Side-chain replacements in a minibinder against an MmcQ/YjbR family protein

The target was an MmcQ/YjbR family DNA-binding protein from Williamsia.

Target sequence: MTLSWESLCARAVELPEVTIGDHHGMGAIRFRKNVLATRPDDVVVRIMVAEDQIDETVAEFDWCTTVMWGAKPSAVAVTLAEADPEVVFDLLTDAWRRRAPKTMVARFDGL

Starting binder sequence: QVTFRDLVDGLLYFDWARREIGDAEEVKRETVEYYRERYGARAGAYIEDAIEIYMSALEDDPDYDLDANADDIVNNAAI

All structures and changes in binding described here were predicted by computation, not measured.

1. The replacements A78L and I79L, at the binder's C-terminus, were together predicted to be neutral. In helix 4, L78 lay against target W69, as alanine had. At the loop position 79, leucine kept isoleucine's contacts with target V35, R46 and M48, reached A37 and T38 too, and added a backbone hydrogen bond to T38. Losses elsewhere may have offset this: binder L7 left target W69, and binder N75 gave up some contact with target K72 and S74. The starting design was retained.

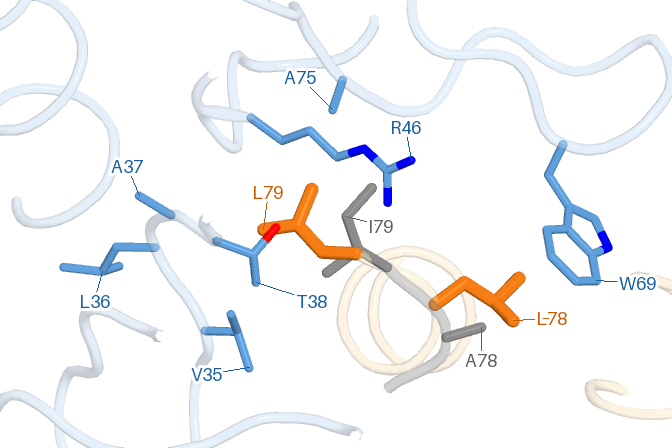
Binder I79L and A78L near target V35, T38, R46 and W69, with old side chains in gray, new ones in orange and target residues in blue. Here and below, any dashes link polar atoms that lie close in one sampled model; only those that persist from model to model count as bonds in the text.

2. Y46A, I53W and D60Q in helix 3, with A77R in helix 4, gave much lower predicted affinity and were dropped. Previously, binder Y46 and I53 had rested on target H24 and K33, binder D60 had paired with target R32, and the backbone of binder A77 had hydrogen-bonded to target H23 and H24. The variant could not be placed reliably on the target, so no single replacement could be blamed.

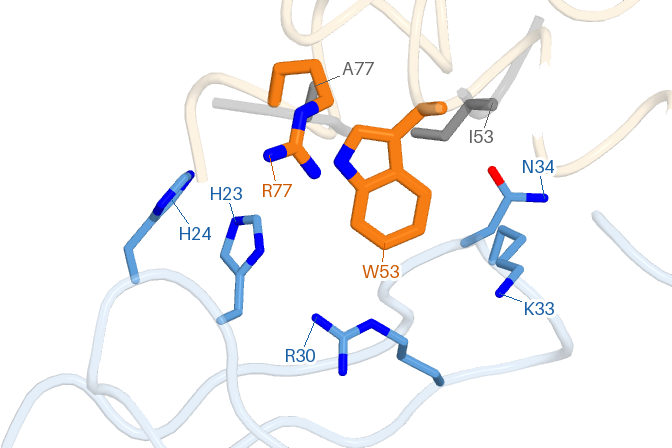
Binder A77R and I53W with target H23, H24, K33 and N34.

3. The combination of A57Q, D60I, A78M and I79L was predicted to be beneficial and became the best design so far. In helix 3, Q57 hydrogen-bonded to target N34, where alanine had made no lasting contact, and I60 exchanged the salt bridge with target R32 for packing against P101. Binder M78 stayed on target W69, and L79 again extended to target A37 and T38. New salt bridges joined binder E52 to target K33 and binder D71 to target K72, although binder L7 left target W69 and binder N75 lost its hydrogen bonds to target S74. The broader interface plausibly explained the gain, but no replacement was isolated.

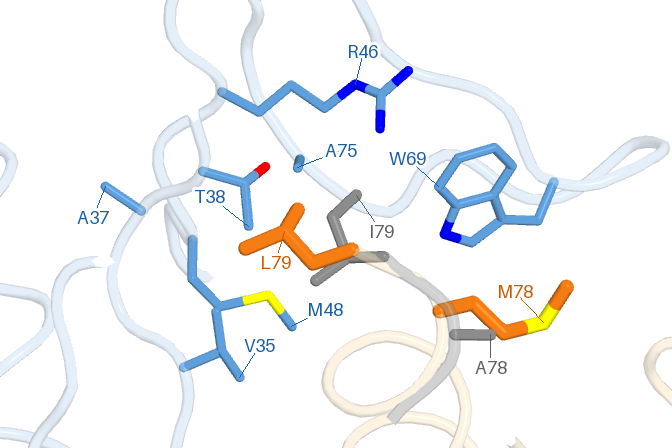
Binder I79L and A78M with target V35, A37, T38, R46, M48 and W69.

4. A variant with Y46F and E52Q, both in helix 3, was inferior by the score and was set aside. Binder F46 still lay against target H24, whereas Q52 only grazed target K33, with which glutamate had formed a salt bridge. Losing that charge pair was one possible cause, though the missing tyrosine hydroxyl could also have mattered.

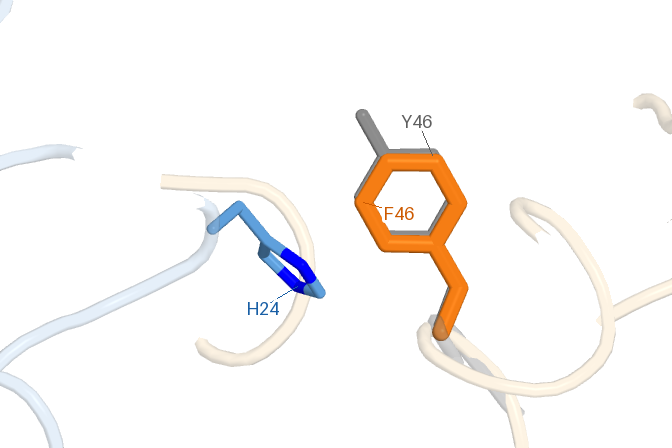
Binder Y46F beside target H24.

5. L79Y alone was predicted to be strongly deleterious, and leucine was kept. It had sat among target V35, A37, T38, R46 and M48, with its backbone hydrogen-bonded to T38 and R46. Tyrosine gave no trustworthy model of the complex. Its large, rigid ring probably did not fit a site that suited a branched aliphatic side chain.

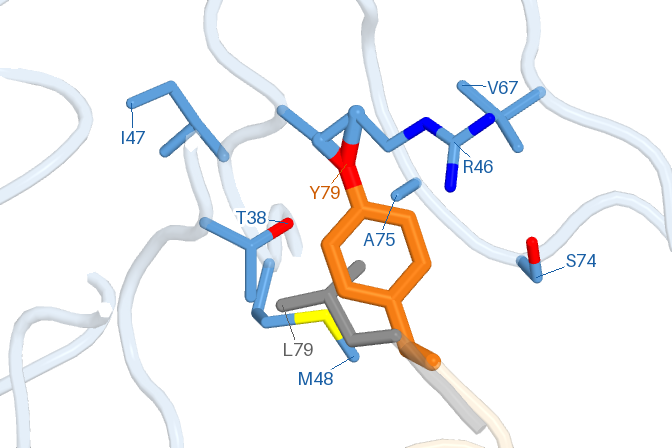
Binder L79Y with target T38, R46, M48 and S74.

6. With D72Y in helix 4, predicted affinity was lower, so aspartate stayed. The tyrosine hydrogen-bonded to target N34 and lay against M48 and R99, but could not reproduce aspartate's salt bridge with R99. Binder I60 gained contact with target R32, while binder E52 lost its pairing with target K33. Added packing apparently did not make up for removing a negative charge beside an arginine.

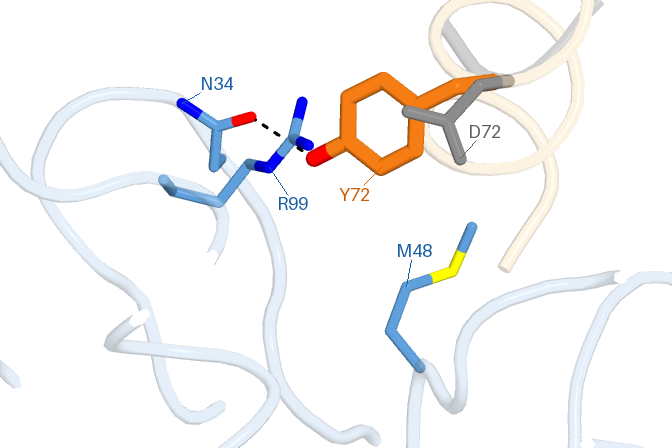
Binder D72Y with target N34, M48 and R99.

7. The replacement L79Q was predicted to be deleterious and was not carried forward. Glutamine still touched target M48 and formed a hydrogen bond to S74, but lost leucine's other packing and its backbone bonds to target T38 and R46. Binder N75 regained a bond to the backbone of target S74, while binder D71 separated from target K72. A polar amide seemed a poor match for the largely nonpolar surface that leucine had covered.

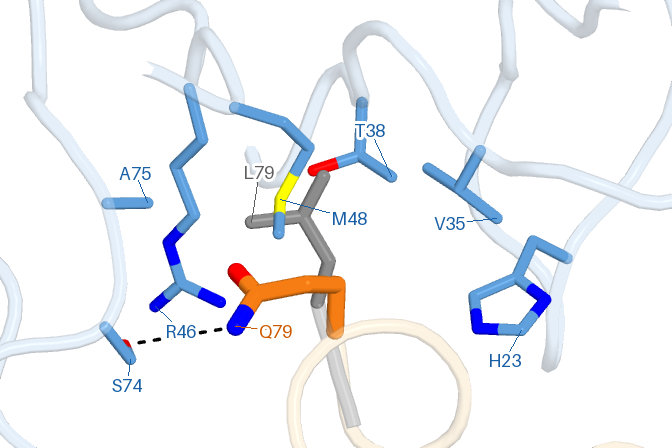
Binder L79Q with target V35, T38, R46, M48 and S74.

8. L79F was far inferior by the score and was discarded. Phenylalanine touched target R46 and M48 but not V35, A37 or T38, and its backbone no longer made leucine's hydrogen bonds. Binder D71 again lost target K72, and hydrogen bonds gained by binder N75 and A77 did not compensate. As with tyrosine, this suggested that shape mattered here as well as hydrophobicity.

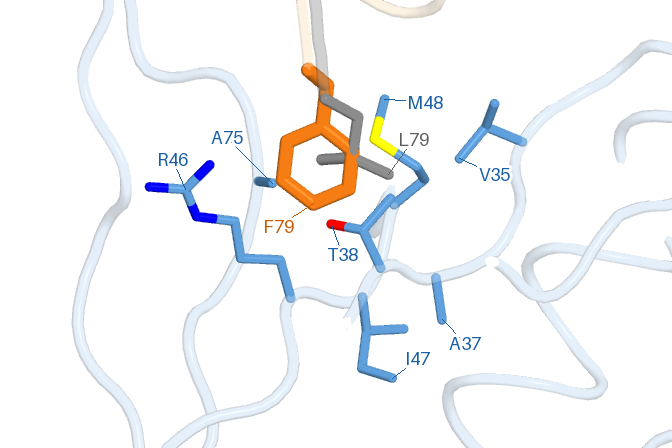
Binder L79F with target V35, A37, T38, R46 and M48.

9. Combining Y46R, I53L, M78F and L79F lowered predicted affinity sharply, and none was kept. Before the change, binder Y46 had contacted target H24, binder I53 had met target K33 and N34, and binder M78 had rested on target W69. No dependable bound arrangement emerged afterwards. L79F had been very costly alone and may have been enough, leaving the other effects unknown.

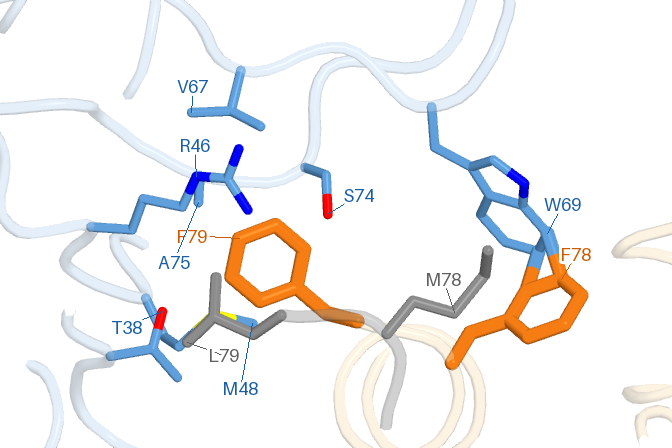
Binder L79F and M78F with target T38, R46, M48 and W69.

10. N76D with L79Y was predicted to be highly deleterious, leaving the best design so far unchanged. In helix 4, N76 had touched target V35 and hydrogen-bonded to its backbone. Aspartate lacks asparagine's hydrogen-bond donor, but the modelled complex was too uncertain to show whether that mattered, and L79Y had already produced a similar outcome by itself.

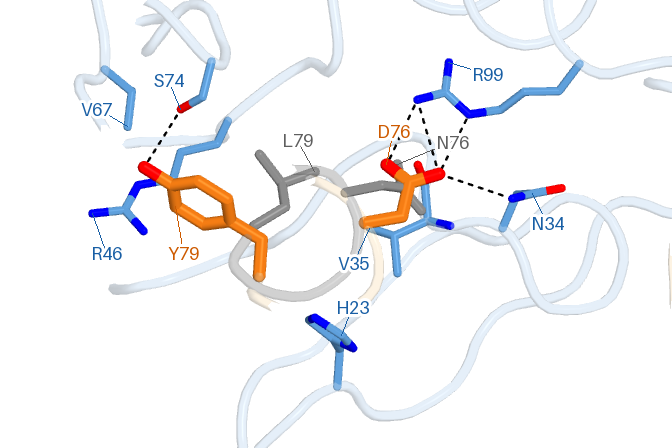
Binder L79Y and N76D with target N34, V35, R46 and R99.

11. The variant carrying E20R, I60D, D63N and L79V was inferior by the score and was not adopted. Binder positions 20, in helix 1, and 63, in a loop, had no persistent target contact before or after. Binder D60 recovered the salt bridge with target R32 while still touching P101. The shorter V79 kept target V35, R46 and M48 but lost A37 and T38. Binder D71 also lost target K72, although binder N75 and A77 gained hydrogen bonds. Incomplete filling of leucine's site was a plausible cause, though not an isolated one.

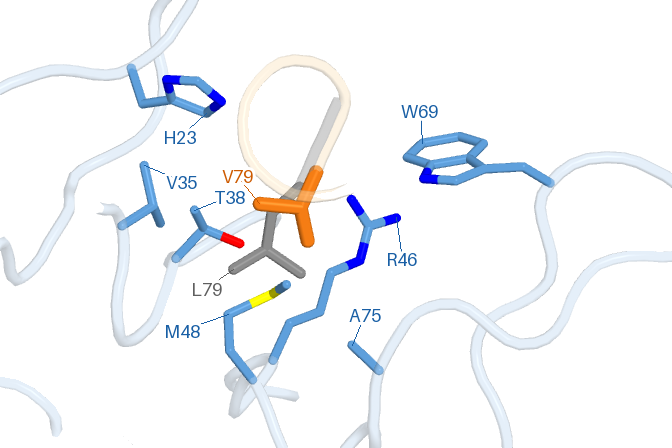
Binder L79V with target V35, T38, R46 and M48.

12. Predicted affinity was far lower with D49L, D72I, N75D and L79Q, which were all dropped. Binder D49, in helix 3, had hydrogen-bonded to target H24, binder D72 had paired with target R99, and binder N75 had lain against target W69 and S74. The variant's binding position was unresolved. Removing both carboxylates may have added to the cost already seen for L79Q.

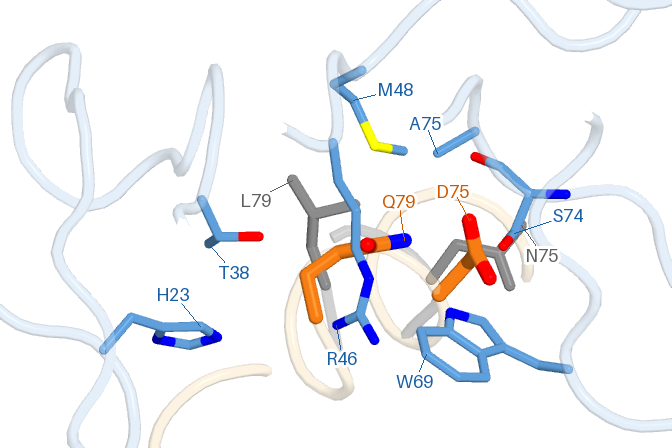
Binder L79Q and N75D, overlaid on the earlier design's pose, with target T38, R46, M48, W69 and S74.

13. M78L in helix 4 was superior by the score and became the best design so far. Leucine, like methionine, packed against target W69. Elsewhere, binder N76 gained contact with target R99, and the salt bridge from binder E52 to target K33 disappeared, so that pair seemed dispensable. The less flexible leucine may have sat better on the indole ring, but the contacts did not settle this, and A78L with I79L had been neutral in the starting design.

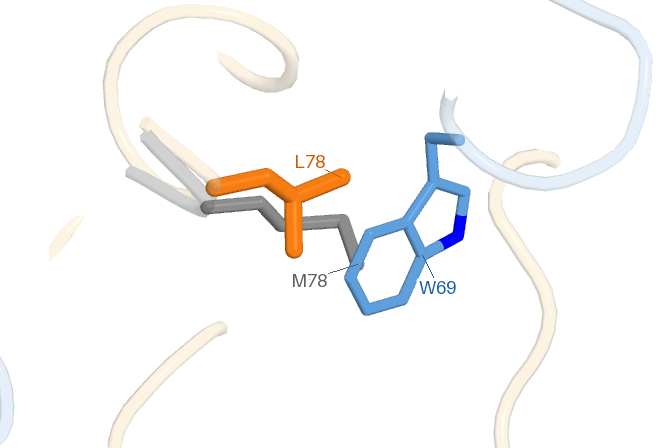
Binder M78L beside target W69.

14. F4Y in helix 1 and Y46L in helix 3 were jointly predicted to be neutral and were not retained. Binder Y4 kept phenylalanine's contact with target K72 but not with W69. Binder L46 only brushed target H24, where tyrosine had packed against both H24 and W69, and binder I53 lost target K33 and N34. The contacts did not explain why these losses were tolerated.

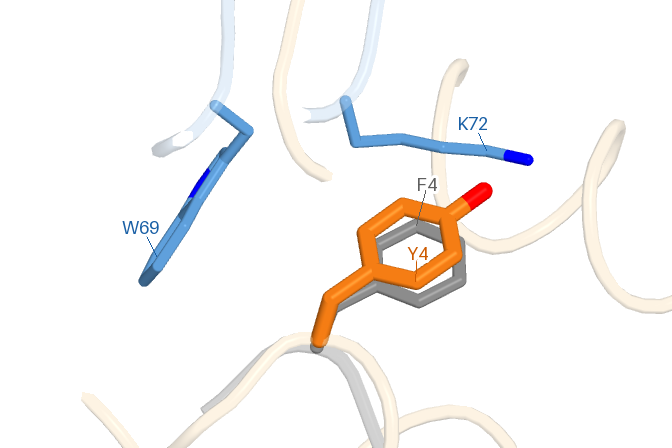
Binder F4Y with target W69 and K72.

15. R42Q with D72I gave lower predicted affinity, and both were set aside. Binder position 42, in helix 3, had only marginal contact with target H24 either way. Binder I72 lost the salt bridge with target R99 and scarcely reached it or M48, while binder N76 also lost contact with that arginine. Together with D72Y, this pointed to a preference for negative charge at binder position 72.

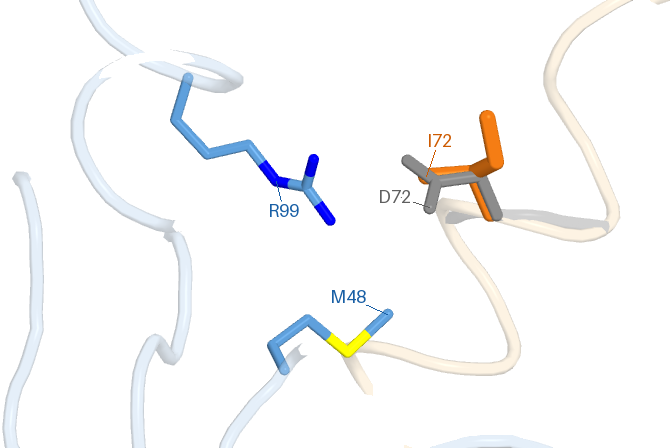
Binder D72I with target M48 and R99.

16. The single replacement N76Y was predicted to be strongly deleterious, so asparagine remained. It had fitted among target V35, M48 and R99 while hydrogen-bonding to the V35 backbone. With tyrosine, no convincing complex was obtained. The ring was probably too large for this space and unable to reproduce the amide's bond.

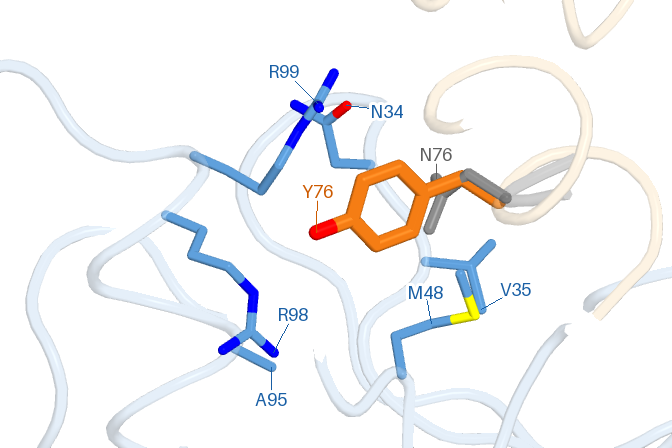
Binder N76Y with target N34, V35, M48 and R99.

17. R42T with N75S was far superior by the score and became the best design so far. Binder T42 had no stable target contact, where arginine had grazed target H24, and S75 in helix 4 lay against target S74, as asparagine had. These contacts did not account for so large a gain. A smaller residue at 75 may have eased the fit, or removing an arginine may have reduced repulsion from this basic surface, but neither replacement was tried alone.

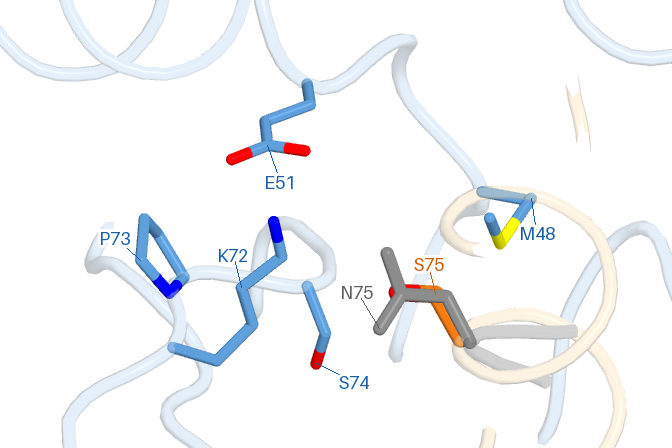
Binder N75S with target M48, E51, K72 and S74.

18. Together, I60V, S75T, L78A and L79V gave much lower predicted affinity and were not kept. Binder V60 left target P101 and only skimmed R32, while V79 lost target A37 and T38 and its packing on R46. Binder A78 still touched target W69, and T75 met target K72 as well as S74. Binder Q57 lost its hydrogen bonds to target N34 and the R99 backbone. Shortening several nonpolar side chains probably loosened the interface, despite new contacts from binder L7 and A77 and relief of a like-charge approach between binder D71 and target E51.

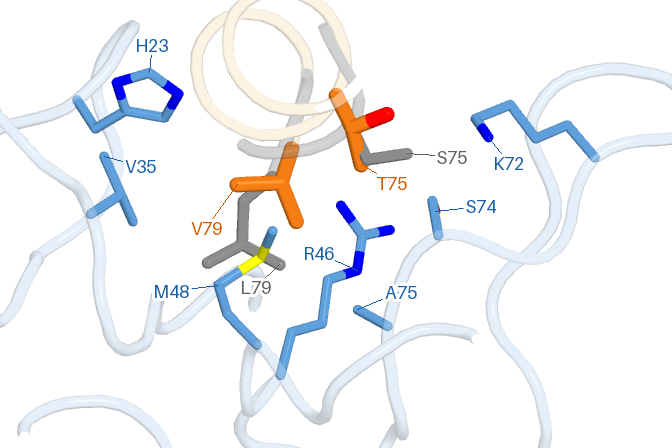
Binder L79V and S75T with target V35, R46, M48, K72 and S74.

The best design overall was variant 17, which carried R42T, A57Q, D60I, N75S, A78L and I79L relative to the start. Its predicted affinity was far higher than that of the starting design, and its interface was modelled with confidence.

Final binder sequence: QVTFRDLVDGLLYFDWARREIGDAEEVKRETVEYYRERYGATAGAYIEDAIEIYMSQLEIDPDYDLDANADDIVSNALL

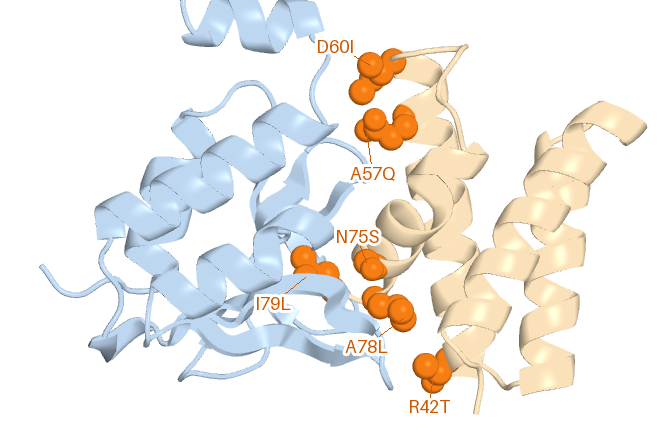
The whole final complex, with the target in pale blue, the binder in pale orange and side chains that differ from the start as orange spheres.

The predictions favored an interface built on binder helix 4 and the C-terminus. Leucine suited position 79, covering target V35, A37, T38, R46 and M48 while its backbone made hydrogen bonds, although isoleucine did about as well in the one close comparison. Binder position 78 favored leucine over methionine against target W69, position 76 a compact amide bonded to the backbone of target V35, and position 72 an aspartate, which finally paired with target R98 and R99. Serine at 75 and threonine at 42 were favored as a pair.

Helix 3 gave support through glutamine at 57, bonded to target N34 and R99, and isoleucine at 60, against target P101, though neither was tested alone. Binder Y46 and D49 met target H24. The predictions disfavored aromatic residues or glutamine at binder position 79, tyrosine at 76, uncharged replacements at 72, and combinations that shortened the nonpolar side chains at 60, 78 and 79.